The target was a GCN5-related N-acetyltransferase from Staphylococcus massiliensis, or possibly one domain of it: MLKIADTKEALNHCFEIRKQVFVDEQGVPPSLEIDQYEDEATHVLLTEYGCPIATGRFREYKDGIKIERVAVIKSHRKLGLGKKVLDYIEYQAKSNNKTKFYLNAQTQAIPFYESLGYYKYGDVFKDAGISHYAMVKEA

The starting binder was this nanobody, numbered sequentially along its chain: QVQLQESGGGLVQAGGSLRLSCVASGRIDDTYLMVWFRQAPGKERKFVAAIYKGETTYAESVKGRFTISRDNAKNTVHLQMNSLKPEDTAVYYCHSFSWGKAESYWGKGTQVTVSS

The site on the target combined a helical stretch, carrying Lys8, Leu11, Asn12, Phe15 and Lys19, with a run of loop and short helix from Pro29 to Asp39. The nanobody laid CDR3 along the helix, while CDR1, CDR2 and part of the framework met the second stretch. Every structure here came from a model, and every effect on binding was computed from it rather than measured.

We begin with F97Q. In the starting design, our first lead, Phe97 of CDR3 rested against the target's Phe15 and Ile34. Compared with that lead, F97Q produced looser predicted binding. The mutant could not be placed reliably on the target, probably because a polar amide was a poor substitute for a ring between greasy side chains.

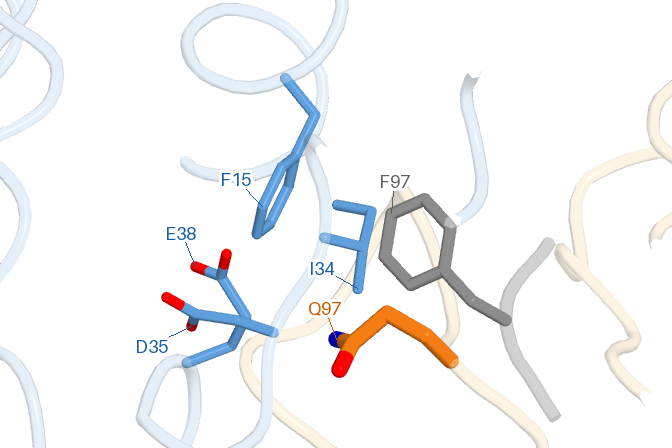
F97Q, with the old side chain in gray, the new one in orange, and the target's Phe15, Ile34, Asp35 and Glu38 in blue. In every panel, a dashed line is a polar contact in that particular model; some don't hold up in repeat predictions, and the text doesn't count them.

L33S changed a CDR1 leucine that lay against the target's Ser31 and Ile34. Predicted affinity turned out lower. No dependable pose emerged, and serine may have been too short to replace the leucine's packing with anything useful.

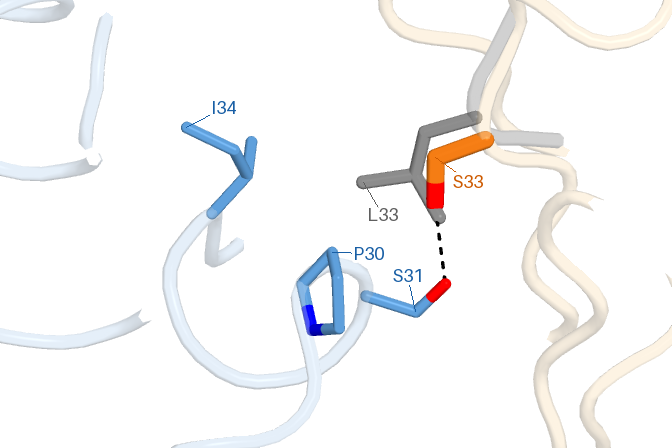
L33S beside the target's Pro30, Ser31 and Ile34.

F97Y added a hydroxyl to the ring that touched the target's Phe15 and Ile34. After this mutation, the binder was expected to bind more loosely. Its position was uncertain, which suggested that even an aromatic residue fitted poorly here if it carried a polar tip.

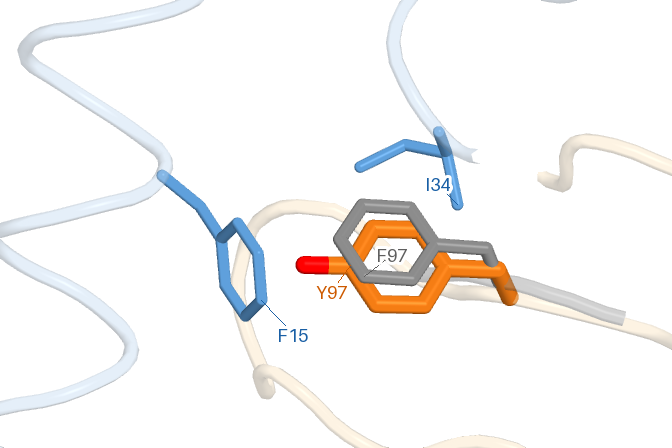
F97Y with the target's Phe15 and Ile34.

D30S altered a CDR1 aspartate that had no lasting contact with the target. The model said it left the interface about as strong as before. Serine stayed clear of the target too, so there was presumably little to gain or lose, and the lead kept Asp30.

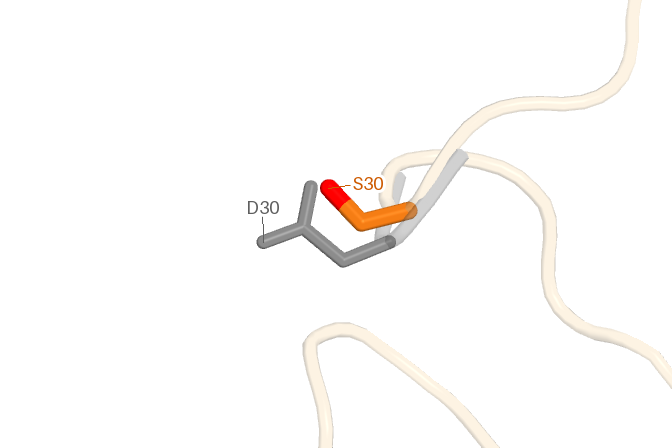
D30S, with no target residue near enough to draw.

L33D+A102T changed two loops at once. Leu33 had touched the target's Ser31 and Ile34, while Ala102 in CDR3 lay against the target's Leu11, Asn12 and Phe15, its backbone hydrogen-bonded to Asn12. This mutant was predicted to engage the target more strongly than the current lead did, and it took over as lead.

Asp33 now both touched and hydrogen-bonded to the target's Ser31. Thr102 kept the alanine's neighbors and a hydrogen bond to Asn12. Elsewhere, the binder's Ala50 eased away from Ser31, Thr57 lost its hydrogen bond there, and Trp106 lost its bond to the target's Asp39. A carboxylate is a good partner for a serine hydroxyl, and threonine offers both a methyl and a hydroxyl to a partly polar patch. Either mutation, or both, could have supplied the gain.

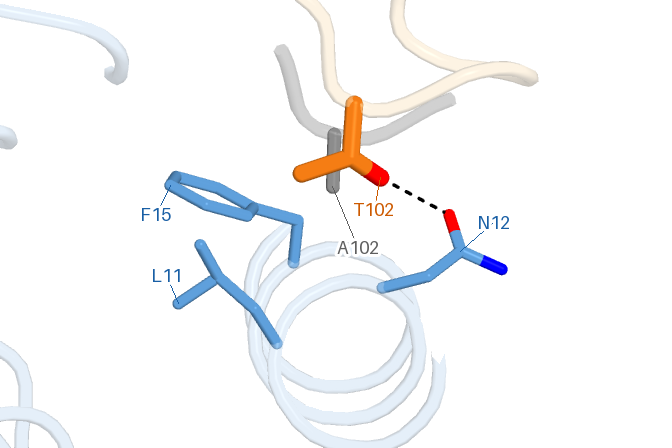
A102T among the target's Leu11, Asn12 and Phe15.

D33T replaced the aspartate that was now bonded to the target's Ser31. Against the current lead, it produced much looser predicted binding. The model found no trustworthy arrangement. Threonine can form hydrogen bonds, but its uncharged, branched side chain apparently could not do the carboxylate's job.

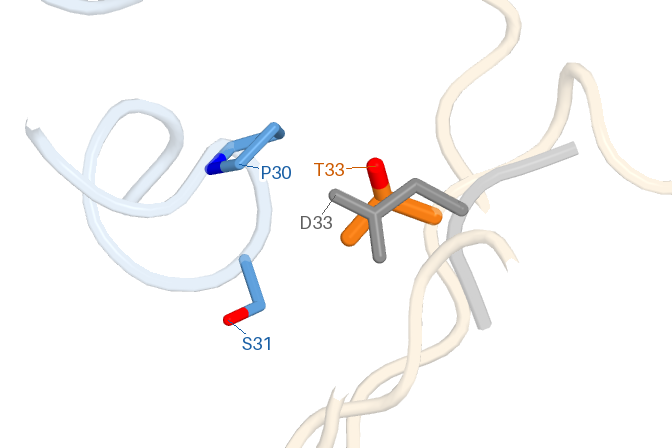
D33T next to the target's Pro30 and Ser31.

D33G+A50P removed that same Ser31 partner and put proline in place of a CDR2 alanine that only grazed the serine. Computed affinity turned out far lower. There was no settled pose to inspect. Glycine could not make a side-chain hydrogen bond, and proline might have distorted the strand, but the two effects could not be separated.

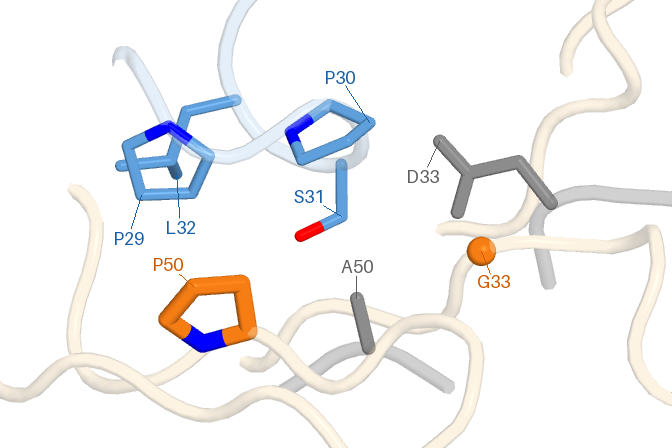
D33G+A50P facing the target's Pro29, Pro30, Ser31 and Leu32.

G100D gave a side chain to a CDR3 glycine that just brushed the target's Asn12. After G100D, the binder was predicted to bind more tightly, and this became the current lead. Asp100 still only brushed Asn12, and the binder's Arg45 lost some packing against the target's Gln36, so the contacts did not explain the gain. An effect on the loop's shape was one possibility.

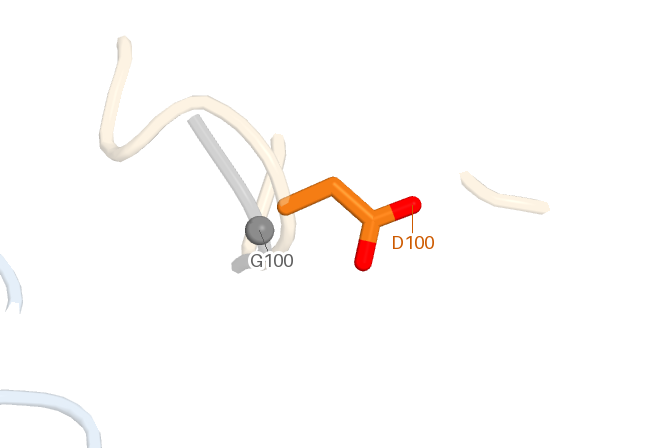
G100D, with no target residue close enough to be shown.

E103P changed a CDR3 glutamate that lay against the target's Lys8 and formed a salt bridge with it. The model said this greatly weakened the interface. No convincing complex was found. Proline removed the charge and restricted the backbone, and either might have unsettled the loop.

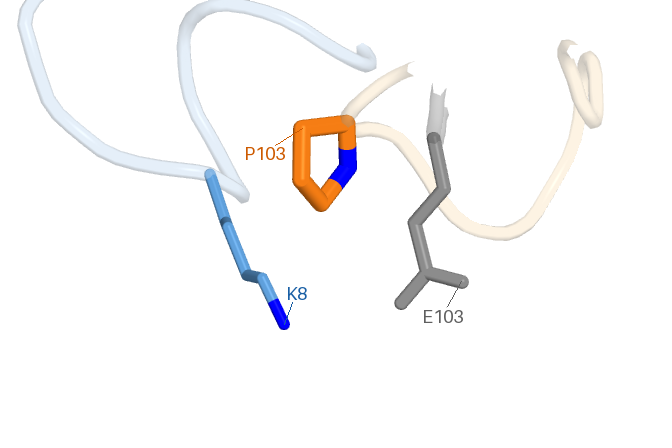
E103P beside the target's Lys8.

F97L+T102A altered the ring on the target's Phe15 and Ile34, along with the threonine that touched its Leu11, Asn12 and Phe15. In the predictions, this mutant engaged the target far less strongly than the current lead did. Its placement was unreliable. Alanine at 102 had supported a pose in the starting design, which cast suspicion on Leu97, although neither mutation was tested alone.

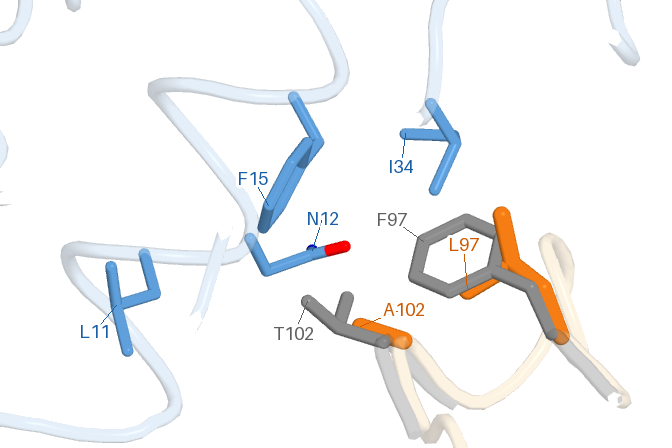
F97L+T102A laid onto the earlier design's pose, with the target's Leu11, Asn12, Phe15 and Ile34.

D33E lengthened the side chain bonded to the target's Ser31 by one methylene. Compared with the current lead, it produced much looser modelled binding. The complex was poorly defined even though the charge was preserved. The likely lesson was that the carboxylate had to sit at aspartate's distance from the backbone.

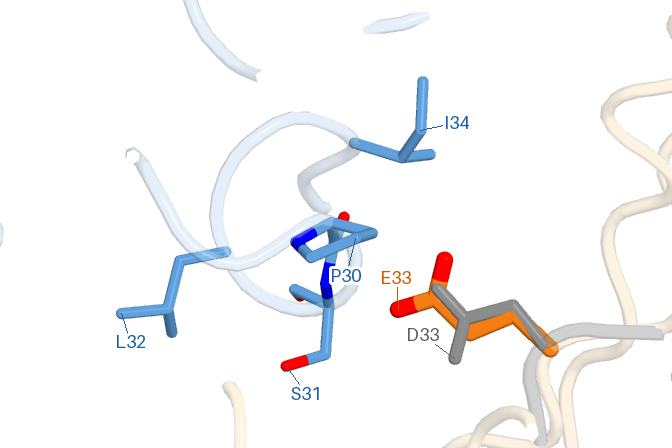
D33E near the target's Pro30, Ser31, Leu32 and Ile34.

A50G took the methyl off the CDR2 alanine that skimmed the target's Ser31. Predicted affinity turned out far higher, and the mutant became the current lead. Gly50 itself hardly touched the serine, but its neighbors closed in. The binder's Asp33 added a hydrogen bond to the Ser31 backbone, and its Val35 and Phe47 packed against that residue. Removing the methyl seemed to let the serine settle deeper into the nanobody's surface.

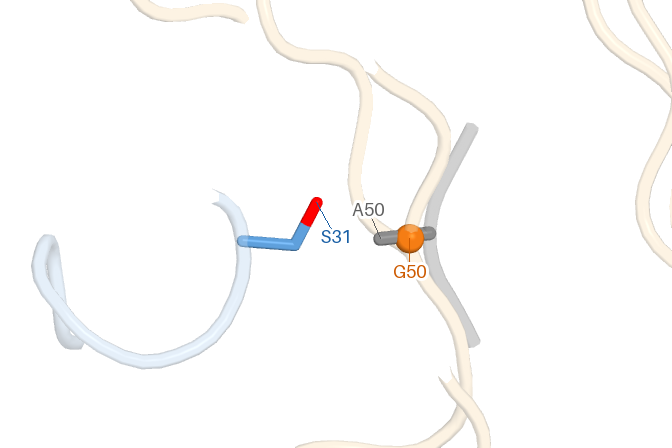
A50G opposite the target's Ser31.

Y52R+E55Q changed two CDR2 residues. In the current lead, Tyr52 rested on the target's Pro30 and hydrogen-bonded to its Lys19, while Glu55 lightly touched its Pro29 and Pro30. After these mutations, the binder was expected to bind more loosely. Arg52 kept the Pro30 contact but not the Lys19 bond, and Gln55 made no consistent contact. The binder's Asp33 also shifted onto Pro30, giving up its hold on Ser31. Added positive charge near Lys19 and the disturbance around Ser31 were both plausible costs, with neither mutation singled out.

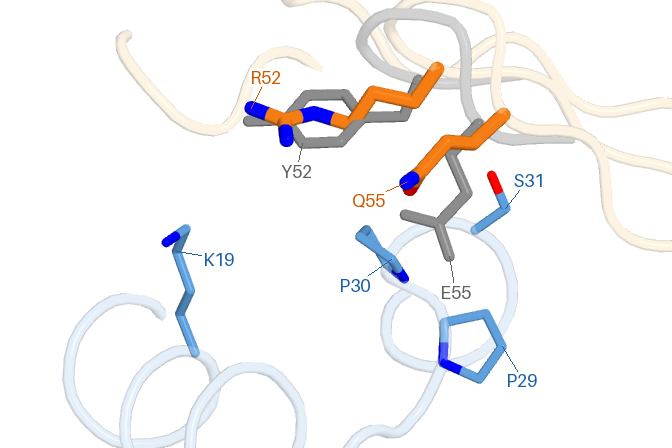
Y52R+E55Q with the target's Lys19, Pro29, Pro30 and Ser31.

F97V+W99D replaced two CDR3 aromatics. Phe97 touched the target's Phe15 and Ile34, and Trp99 spread across the target's Phe15, Lys19, Glu33 and Ile34. The model said the pair severely weakened the interface. It could not position the mutant with any certainty, probably because a small valine and a charged aspartate left the hydrophobic patch poorly covered.

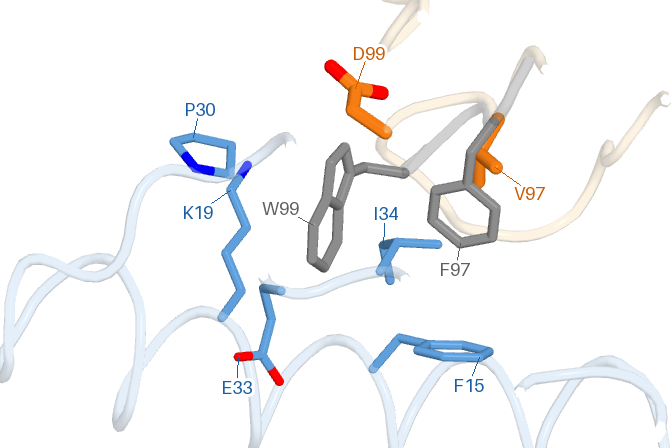
F97V+W99D superimposed on the earlier design's pose, with the target's Phe15, Lys19, Pro30, Glu33 and Ile34.

G50L put a bulky side chain where glycine had only just reached the target's Ser31. This mutant was computed to engage the target far less strongly than the current lead did. No credible pose was obtained. Glycine had outdone alanine and alanine was far smaller than leucine, so crowding around Ser31 was the natural inference.

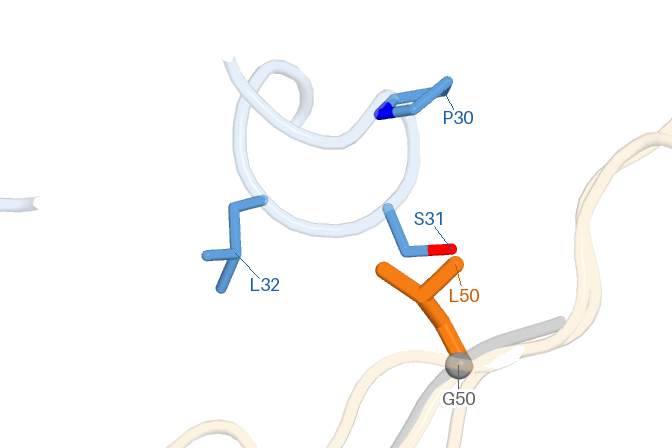
G50L laid onto the earlier design's pose, beside the target's Pro30, Ser31 and Leu32.

F97K+E103F exchanged both the ring on the target's Phe15 and Ile34 and the glutamate paired with its Lys8. Relative to the current lead, the pair produced much looser predicted binding. Lys97 still touched Phe15 and Ile34, and Phe103 lay against Lys8, but the salt bridge was gone. The binder's Trp99 and Thr102 both left Phe15, picking up the target's Val23 and Lys8 respectively, and Thr102 lost its bond to Asn12. A charge on the greasy patch and a lost ion pair could each have contributed.

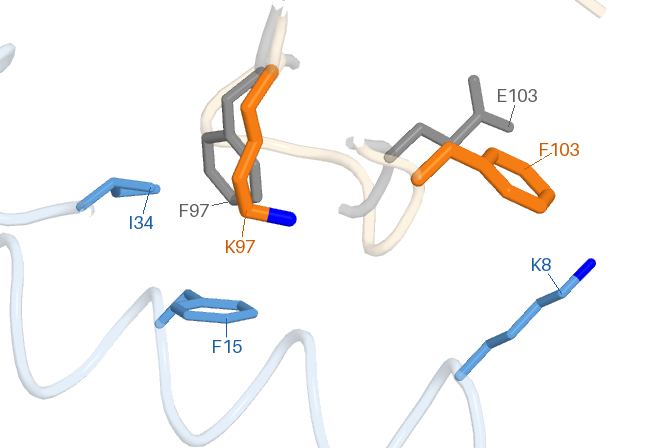
F97K+E103F with the target's Lys8, Phe15 and Ile34.

Y52V shortened the tyrosine that lay on the target's Pro30 and bonded to its Lys19. Predicted affinity turned out far lower. The pose was left in doubt, and valine presumably offered neither a broad face for the proline nor a hydroxyl for the lysine.

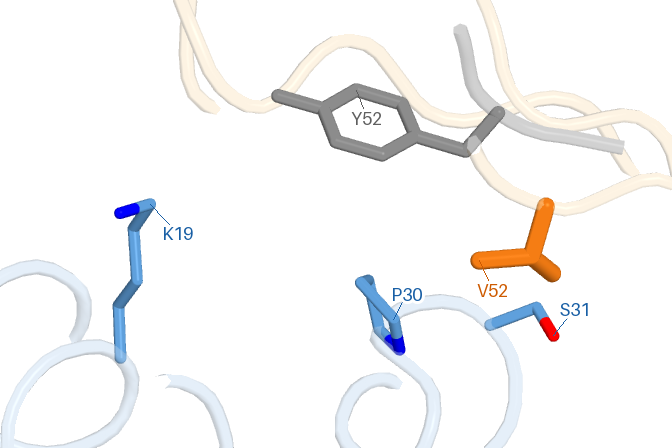
Y52V near the target's Lys19, Pro30 and Ser31.

The best design overall carried L33D+A50G+G100D+A102T. Its interface was modelled with confidence, and its predicted binding was far stronger than at the start.

Its sequence was: QVQLQESGGGLVQAGGSLRLSCVASGRIDDTYDMVWFRQAPGKERKFVAGIYKGETTYAESVKGRFTISRDNAKNTVHLQMNSLKPEDTAVYYCHSFSWDKTESYWGKGTQVTVSS

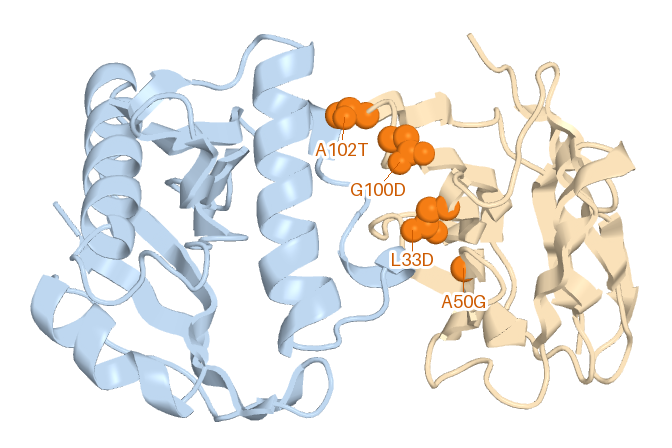
The whole final complex, with the target in pale blue, the binder in pale orange, and side chains that differ from the start as orange spheres.

So what did this target want from a binder? The predictions favored a close fit around its Ser31, with aspartate at binder position 33 to hydrogen-bond, glycine at 50 to leave room, and Val35 and Phe47 packed alongside. They favored Phe97 and Trp99 over the target's Phe15 and Ile34, tyrosine at 52 to span its Pro30 and Lys19, and glutamate at 103 opposite its Lys8. Thr102 suited the patch around the target's Asn12, though its separate contribution was unknown, and Asp100 helped for no clear reason. The framework's Phe37, Glu44, Arg45 and Trp106 held the target's Asp35 to Tyr37 but were never varied.

The predictions argued against bulk at 50, against serine, threonine or glutamate at 33, against proline at 103, and against giving up the tyrosine at 52. Every mutant that replaced Phe97 also fared worse, even the one that added only a hydroxyl.